# Fitting a nanobody to the loops of an antitoxin

How do you grip a surface where greasy and charged groups sit side by side? The target here is an antitoxin, and the site is a patch of loops and helix in which leucine, isoleucine and aromatic side chains mingle with lysine, arginine and glutamate. A binder has to cover the nonpolar parts without cutting polar groups off from water, unless it can offer them new partners.

Our binder is a nanobody, a single antibody domain with three binding loops, CDR1 to CDR3. All structures and outcomes here are computed predictions, and none is a measurement.

Target sequence: MDWQERIVVNPDILVGKPVIRGTRLAVEFIIDLLAEGWSEPEVLRNYPGITREDIQACLRYASELLKAERVYPLSV

Starting nanobody: EVQLVESGGGLVQPGRSLTLSCAASGSTVRNAYMGWYRQAPGKQRELVAAILLSSIDYADSVKGRFTISRDNAKNSIYLQMNSLRPEDTALYYCARLSYRLDGEDYWGQGTQVTVSS

Predicted structure:
Amino acid sequence: MDWQERIVVNPDILVGKPVIRGTRLAVEFIIDLLAEGWSEPEVLRNYPGITREDIQACLRYASELLKAERVYPLSV
Amino acid sequence: EVQLVESGGGLVQPGRSLTLSCAASGSTVRNAYMGWYRQAPGKQRELVAAILLSSIDYADSVKGRFTISRDNAKNSIYLQMNSLRPEDTALYYCARLSYRLDGEDYWGQGTQVTVSS
Repeated sequence: MDWQERIVVNPDILVGKPVIRGTRLAVEFIIDLLAEGWSEPEVLRNYPGITREDIQACLRYASELLKAERVYPLSV
Repeated sequence: EVQLVESGGGLVQPGRSLTLSCAASGSTVRNAYMGWYRQAPGKQRELVAAILLSSIDYADSVKGRFTISRDNAKNSIYLQMNSLRPEDTALYYCARLSYRLDGEDYWGQGTQVTVSS
């Protein structure tokens, strides 16, 4: 499963914020946890059912967003 | 099993304040997706406020007037309701929502808030 398939936008979930597929966990929430010093195993332990690949997809999404903001506004 | 017990509802005059409490057992609130919902007669249940770790969201209709908070030591969440209006009249529920969409959500019995002269 490509990382792009792991991140979804649903207007009924967090007003369309990107989330991990099948969850209410926002990409920005996961990144904030990592930025606060949470390890990958710690995230997985606290949110059973998500995977290492889901966490990595959040990071990849953020990386792609930053690349788009460098040149153009990211459209939803 | 997870149990949520709300308290603090009552009859208050417009413009006054009220604090709701929700005590959780069978699960910690620390890392939980917790929220307050309300349901007025004839209306759908609507989100009022939600908290997950440091992330907090409010419905537009209550933003600036209501504050959700969490006390991990007491395993509880709170809703401070200021500047109450008649349209805030509803049955208020504490909820522990699954972060997984296919997971089980847990609801309290509700506490009635009535804002009237």

Residues are numbered sequentially along each chain, with no antibody numbering scheme. In the starting model, the nanobody's CDR1 reaches target Arg24 and Asn46, its CDR2 lies against the area around target Phe29, and its CDR3 makes backbone hydrogen bonds with target Gly22 and Arg24. Each trial makes one substitution in the best nanobody so far, called the parent, and is judged against it.

## Trial 1: Leu52→Glu

Leu52→Glu, in CDR2, is predicted to destabilize the complex. The leucine rests against target Phe29, and the glutamate keeps that contact. The likely difference is chemical: a carboxylate is costly to draw out of water, and a nonpolar ring offers little in return. Leu52 stays.

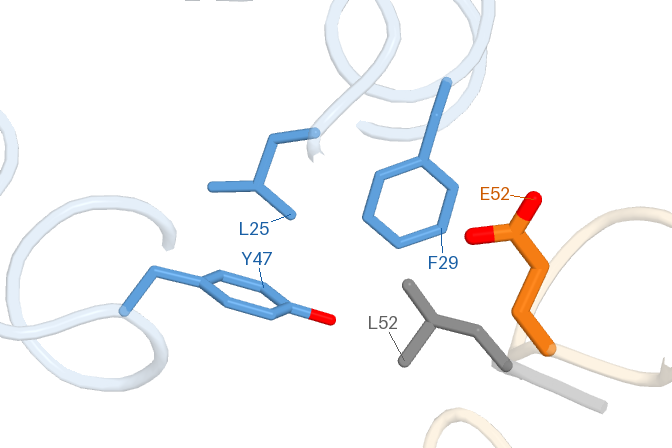
Leu52→Glu near target Leu25, Phe29 and Tyr47, with the old side chain in gray, the new one in orange and target residues in blue. In every panel, a dashed line is a polar contact in that particular model; the text goes by what most predictions agree on, which may be fewer bonds.

## Trial 2: Tyr33→Phe

In CDR1, Tyr33→Phe is predicted to stabilize the complex greatly. The tyrosine lies against target Arg24, while phenylalanine meets both Arg24 and Leu14. The two side chains differ only by a hydroxyl, so removing that polar group may let the ring settle more comfortably beside the target's leucine. This design becomes the parent.

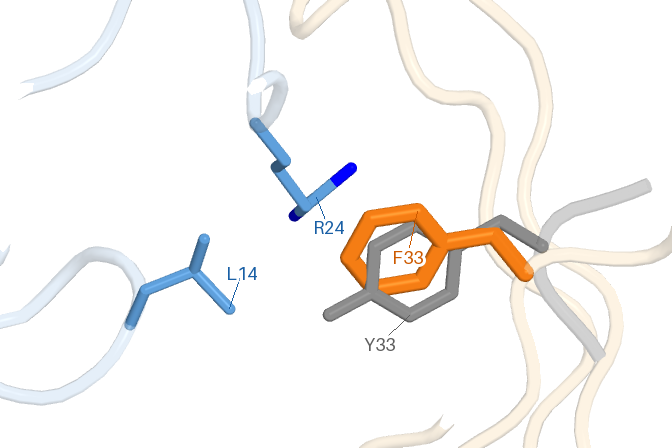
Tyr33→Phe with target Leu14 and Arg24.

## Trial 3: Leu52→Thr

A large destabilization is predicted for Leu52→Thr. The threonine gives up target Phe29 and only grazes target Leu14. Its neighbors change too: binder Ser55 loses Phe29, and binder Phe33 trades Leu14 for target Leu25. A close approach between two negative charges, binder Asp57 and target Glu28, disappears, but that evidently does not compensate. Threonine is probably too short to cover the ring, and the parent is kept.

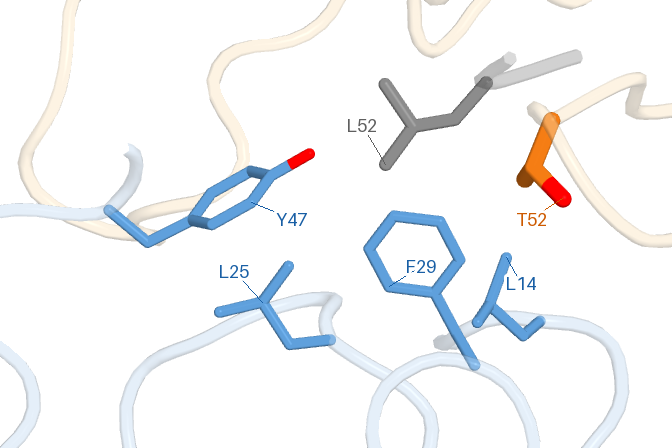
Leu52→Thr among target Leu14, Leu25, Phe29 and Tyr47.

## Trial 4: Tyr99→Trp

The CDR3 substitution Tyr99→Trp is predicted to destabilize the complex. Tyrosine sits against target Leu25, Tyr47 and Pro48 and hydrogen bonds to the backbone of Pro48. Tryptophan keeps that packing and the main-chain bond to target Arg24, and adds target Thr23 and Ile50, but the hydrogen bond to Pro48 is gone. The extra surface may not repay that loss here, and Tyr99 is retained.

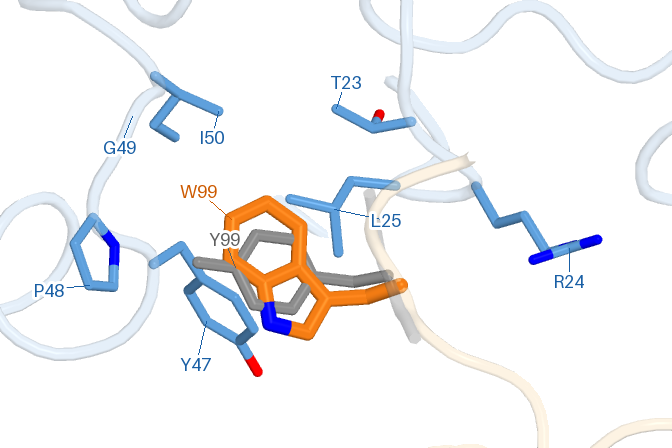
Tyr99→Trp with target Thr23, Arg24, Leu25, Tyr47, Pro48, Gly49 and Ile50.

## Trial 5: Ile56→Thr

Ile56→Thr leaves predicted stability about the same. Both side chains merely brush target Lys17 from this CDR2 position. With so little involvement in the interface, a smaller and more polar residue seems to have little to gain or lose. The substitution is not carried forward.

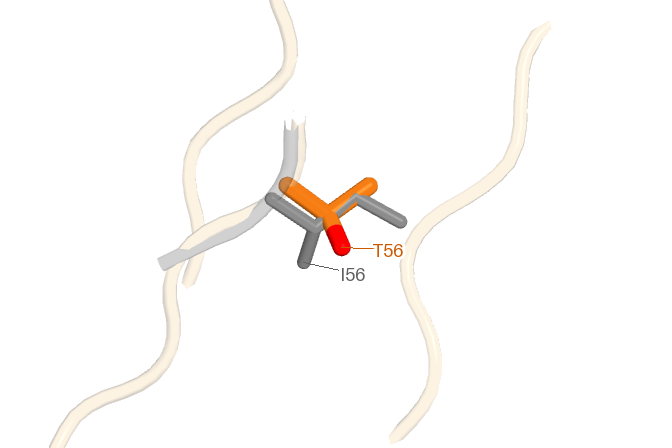
Ile56→Thr, with no target residue close enough to be drawn.

## Trial 6: Leu101→Lys

Leu101→Lys, in CDR3, is expected to destabilize the complex. Leucine nestles against target Ile13, Gly22, Thr23 and Arg24, with a backbone hydrogen bond to Gly22. Lysine keeps all of this except the Arg24 contact. Binder Leu97 also loses Arg24, and binder Phe33 loses target Leu14. Bringing a positive charge toward an arginine plausibly unsettles this area. The parent stands.

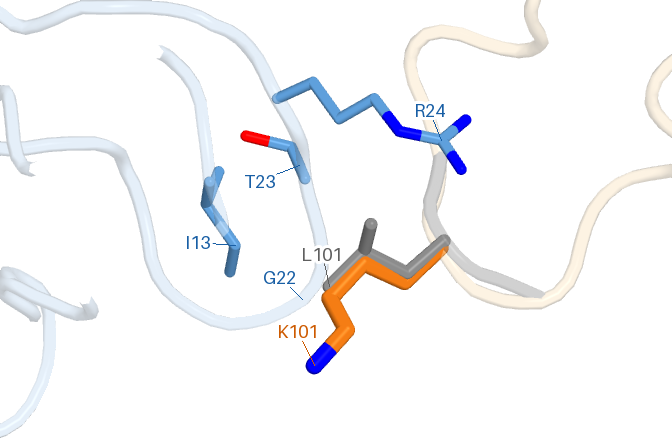
Leu101→Lys beside target Ile13, Gly22, Thr23 and Arg24.

## Trial 7: Phe33→Met

Phe33→Met is predicted to stabilize the complex. Phenylalanine touches target Leu14 and Arg24, whereas methionine holds only Arg24, so the contacts alone do not explain the gain. One possibility is that a slim, flexible nonpolar chain fits this space with less strain than a rigid ring. Met33 goes into the new parent.

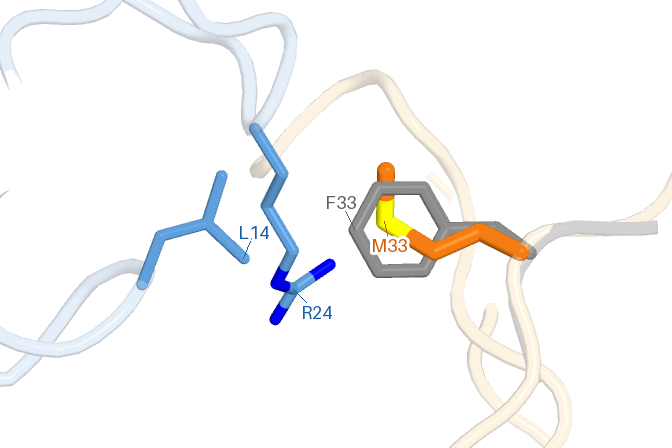
Phe33→Met next to target Leu14 and Arg24.

## Trial 8: Leu101→Phe

With Leu101→Phe, the complex is predicted to be strongly destabilized. The ring meets the same target residues as leucine (Ile13, Gly22, Thr23 and Arg24) and preserves the backbone bond to Gly22. Binder Arg100 even gains a contact with target Gly49. No lost contact accounts for the result, though a broad, flat ring may fit this loop less well than a compact, branched chain. Leucine remains.

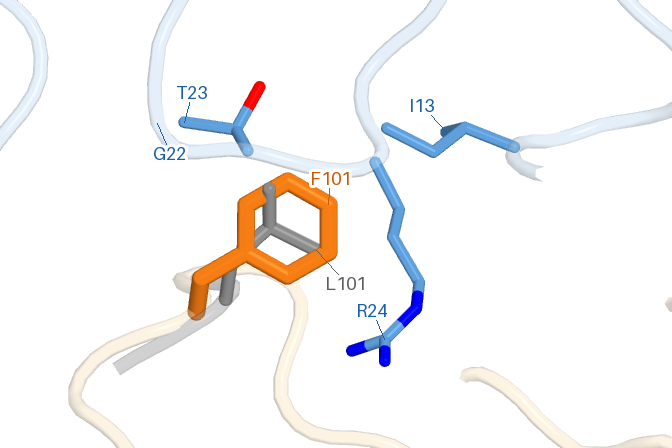
Leu101→Phe against target Ile13, Gly22, Thr23 and Arg24.

## Trial 9: Asp57→Tyr

Asp57→Tyr, in CDR2, is predicted to stabilize the complex. Aspartate forms a salt bridge with target Lys17 but also sits near the negative charge of target Glu28. Tyrosine gives up both the attraction and the repulsion, and lies against target Leu14, Lys17 and Ala26.

Around it, binder Met33 picks up Leu14 and the nanobody's framework residue Leu47 reaches target Leu14 and Val15, although binder Ser55 lets go of target Phe29. A connected nonpolar patch appears to be worth more than a salt bridge with a like charge next door. The parent now carries Met33 and Tyr57.

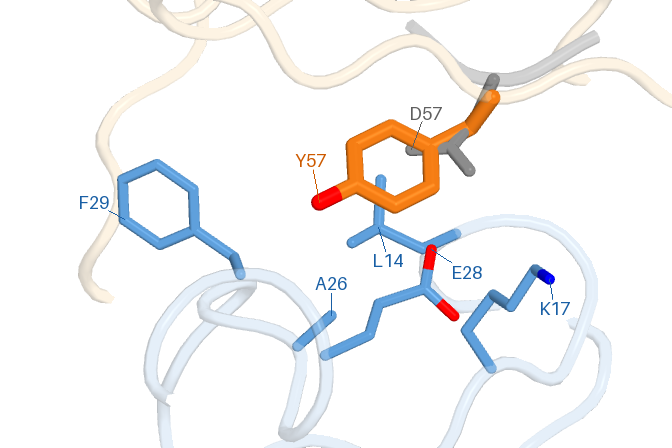
Asp57→Tyr with target Leu14, Lys17, Ala26, Glu28 and Phe29.

## Trial 10: Leu101→Asp

Destabilization is the prediction for Leu101→Asp. Aspartate keeps the contact and backbone bond with target Gly22 but loses leucine's hold on target Ile13, Thr23 and Arg24. An acid might look attractive so near an arginine, yet no salt bridge appears. The short, charged side chain seems to surrender packing for nothing in return, and it is set aside.

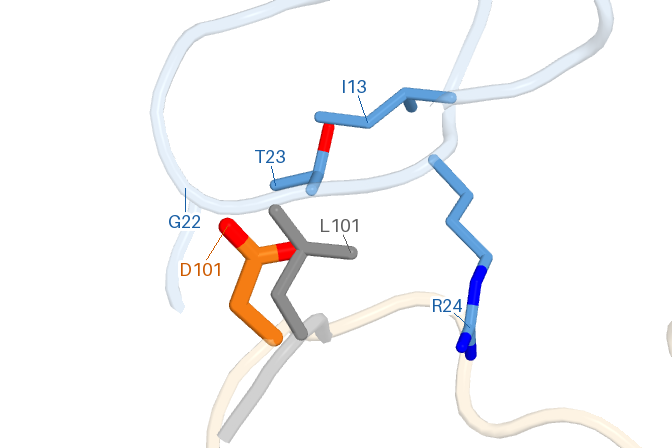
Leu101→Asp near target Ile13, Gly22, Thr23 and Arg24.

## Trial 11: Arg100→Lys

Arg100→Lys makes little difference to the predicted stability of the complex. Although it lies between two closely engaged CDR3 residues, the arginine only skims target Gly22, Thr23, Arg24, Pro48 and Gly49, and lysine does the same. The charge is conserved and no firm contact is at stake, which probably explains the tolerance. The parent keeps Arg100.

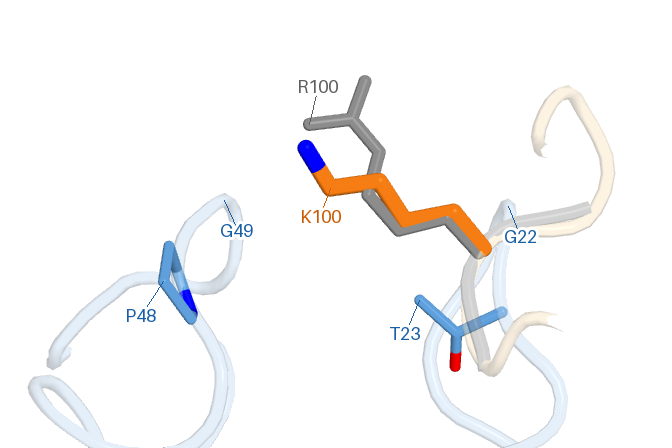
Arg100→Lys with target Gly22, Thr23, Pro48 and Gly49.

## Trial 12: Tyr99→Ser

Tyr99→Ser is predicted to destabilize the complex. Serine retains the backbone bond with target Arg24 and the contact with target Leu25. It loses the packing against target Tyr47 and Pro48, along with the hydrogen bond to Pro48, while binder Arg100 gains target Gly49. A hydroxyl is apparently of little use without the ring that carries it across the gap. Tyr99 stays.

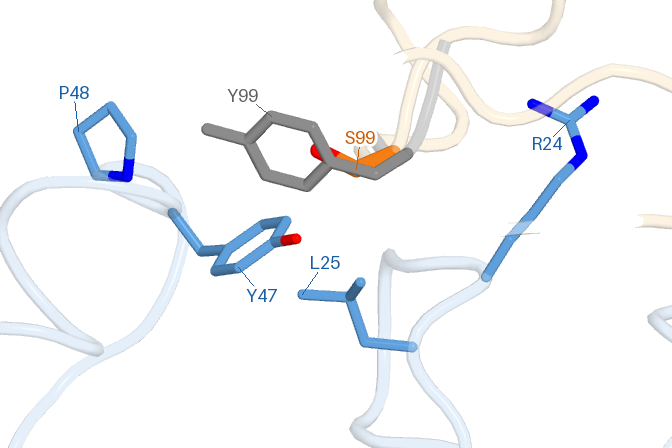
Tyr99→Ser among target Arg24, Leu25, Tyr47 and Pro48.

## Trial 13: Tyr99→Trp

On the parent with Met33 and Tyr57, Tyr99→Trp leaves predicted stability essentially unchanged. As in trial 4, tryptophan adds target Thr23 and Ile50 and forfeits the hydrogen bond to target Pro48. This time binder Ser54 also gains a hydrogen bond to target Glu36, which may offset the loss. The same substitution can thus fare differently in different parents. With no advantage, it is not adopted.

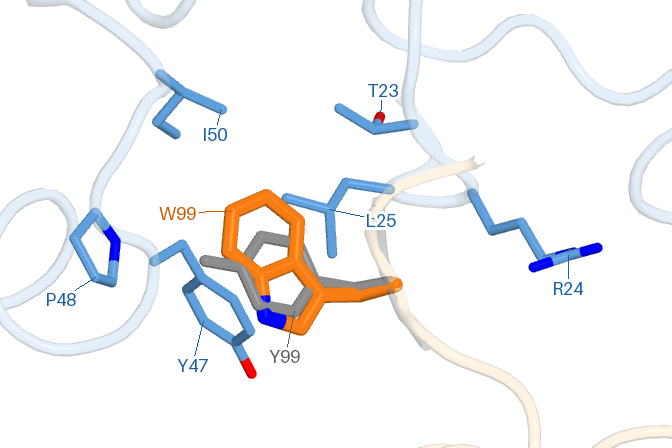
Tyr99→Trp beside target Thr23, Arg24, Leu25, Tyr47, Pro48 and Ile50.

## Trial 14: Arg100→Gln

Arg100→Gln is predicted neither to stabilize nor to destabilize the complex appreciably. Where arginine makes only glancing contacts, glutamine forms a hydrogen bond to the backbone of target Pro48. Such a bond may simply replace one with water, giving little net benefit. The parent is unchanged.

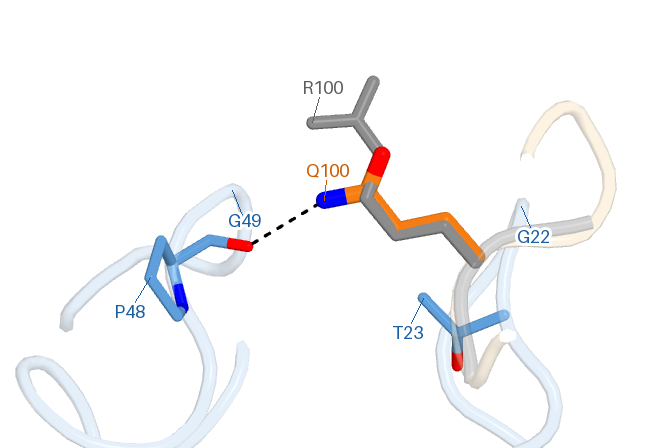
Arg100→Gln near target Gly22, Thr23, Pro48 and Gly49.

## Trial 15: Leu101→Tyr

The model predicts that Leu101→Tyr destabilizes the complex. Tyrosine still touches target Ile13, Gly22 and Arg24 and keeps the backbone bond to Gly22, but it loses target Thr23. Together with the phenylalanine result, this suggests that an aromatic ring is an awkward shape for the spot. Leu101 is kept.

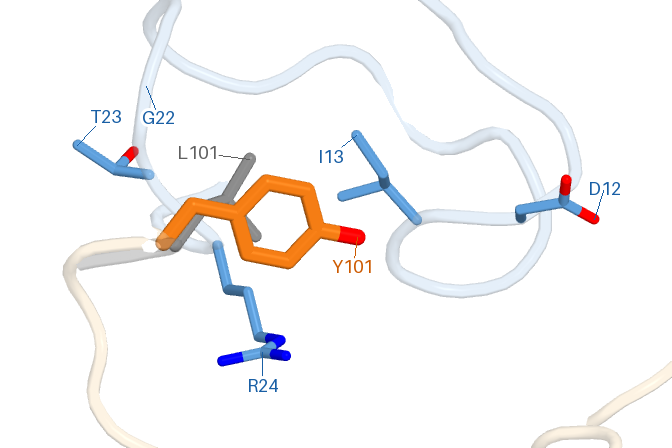
Leu101→Tyr with target Asp12, Ile13, Gly22, Thr23 and Arg24.

## Trial 16: Met33→Trp

Met33→Trp is predicted to destabilize the complex severely. Tryptophan contacts target Leu14 and Arg24 just as methionine does, but binder Leu47 loses target Val15. That is a small visible change for so large an effect. The bulky double ring may crowd the interface and hold neighboring surfaces apart. Methionine remains in the parent.

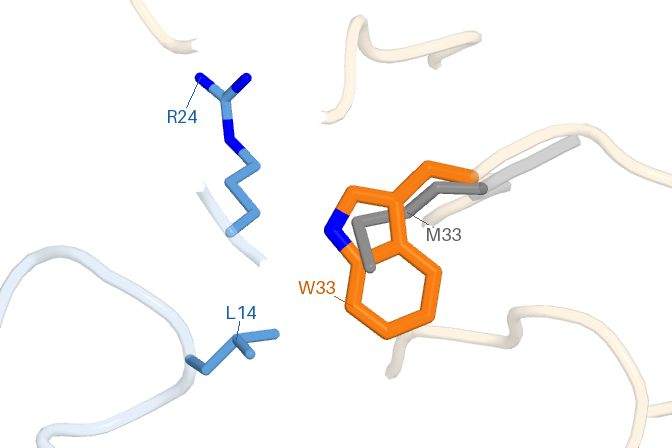
Met33→Trp alongside target Leu14 and Arg24.

## Trial 17: Leu52→Thr

Made in the current parent, Leu52→Thr again brings a large predicted destabilization. Threonine loses target Phe29 and finds no lasting partner. Binder Tyr57 gains a hydrogen bond to target Glu28 but leaves target Ala26, and binder Met33 loses target Leu14. In both parents, shortening residue 52 disturbs residue 33, which hints that the leucine also supports the packing around it. Leu52 is retained.

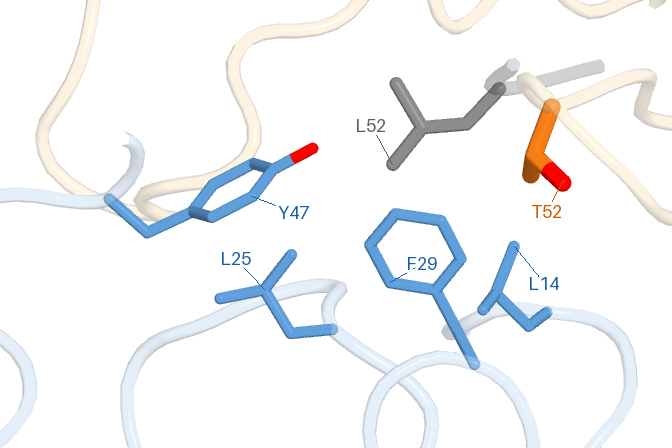
Leu52→Thr with target Leu14, Leu25, Phe29 and Tyr47.

## Trial 18: Leu101→Phe

Leu101→Phe is predicted to destabilize the complex in this parent too, though less sharply than in trial 8. The contacts with target Ile13, Gly22, Thr23 and Arg24 all persist, as does the backbone bond, so poor shape remains only an inference. The parent stands.

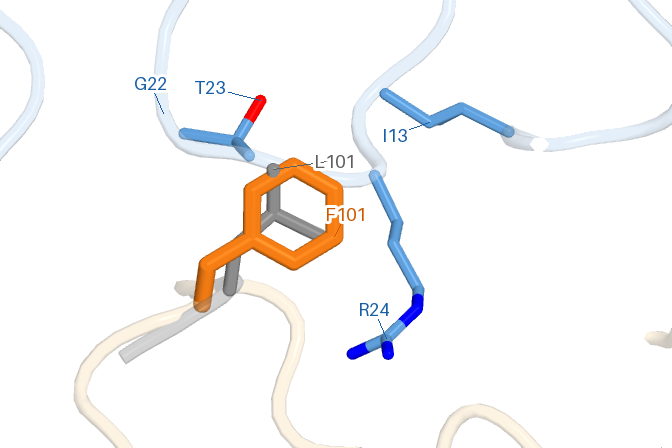
Leu101→Phe beside target Ile13, Gly22, Thr23 and Arg24.

## The final design

The best design is the one made in trial 9, which differs from the start by Tyr33→Met + Asp57→Tyr, with position 33 having passed through phenylalanine. Its complex is predicted to be far more stable than the starting one, and its interface is modelled with confidence.

Final nanobody: EVQLVESGGGLVQPGRSLTLSCAASGSTVRNAMMGWYRQAPGKQRELVAAILLSSIYYADSVKGRFTISRDNAKNSIYLQMNSLRPEDTALYYCARLSYRLDGEDYWGQGTQVTVSS

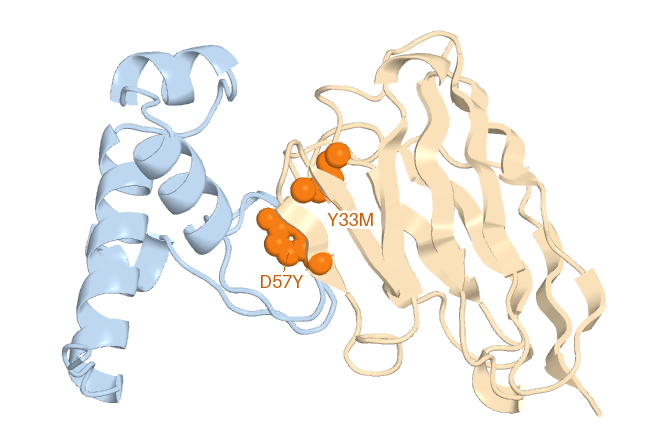
The whole final complex, with the target in pale blue, the nanobody in pale orange and the side chains from Tyr33→Met + Asp57→Tyr as orange spheres.

## What this target wants from a binder

The predictions favor nonpolar cover over target Leu14, Val15 and Phe29, supplied by binder Met33, Leu47, Leu52, Leu53 and Tyr57. Position 33 does best with a nonpolar side chain of moderate size: methionine leads phenylalanine, and tyrosine and tryptophan fare poorly. Position 52 favors leucine against target Phe29 over charged glutamate or short threonine. At position 57, tyrosine is preferred to an acid near target Glu28, even at the price of a salt bridge.

In CDR3, the favored design pairs its backbone with target Gly22 and Arg24, while binder Leu97 rests against that arginine and binder Asp105 forms a salt bridge with it. Position 99 calls for a large aromatic that reaches target Tyr47 and Pro48, with tryptophan at best matching tyrosine. At position 101, leucine outperforms both charges and both rings tried. Binder positions 56 and 100 tolerate the substitutions made there without gaining from them.

The predictions argue against charges at binder positions 52 and 101, short side chains at 52 and 99, and extra bulk at 33 and 101. On this surface, keeping or adding contacts is a less reliable guide to predicted stability than matching a side chain's size, shape and polarity to its place.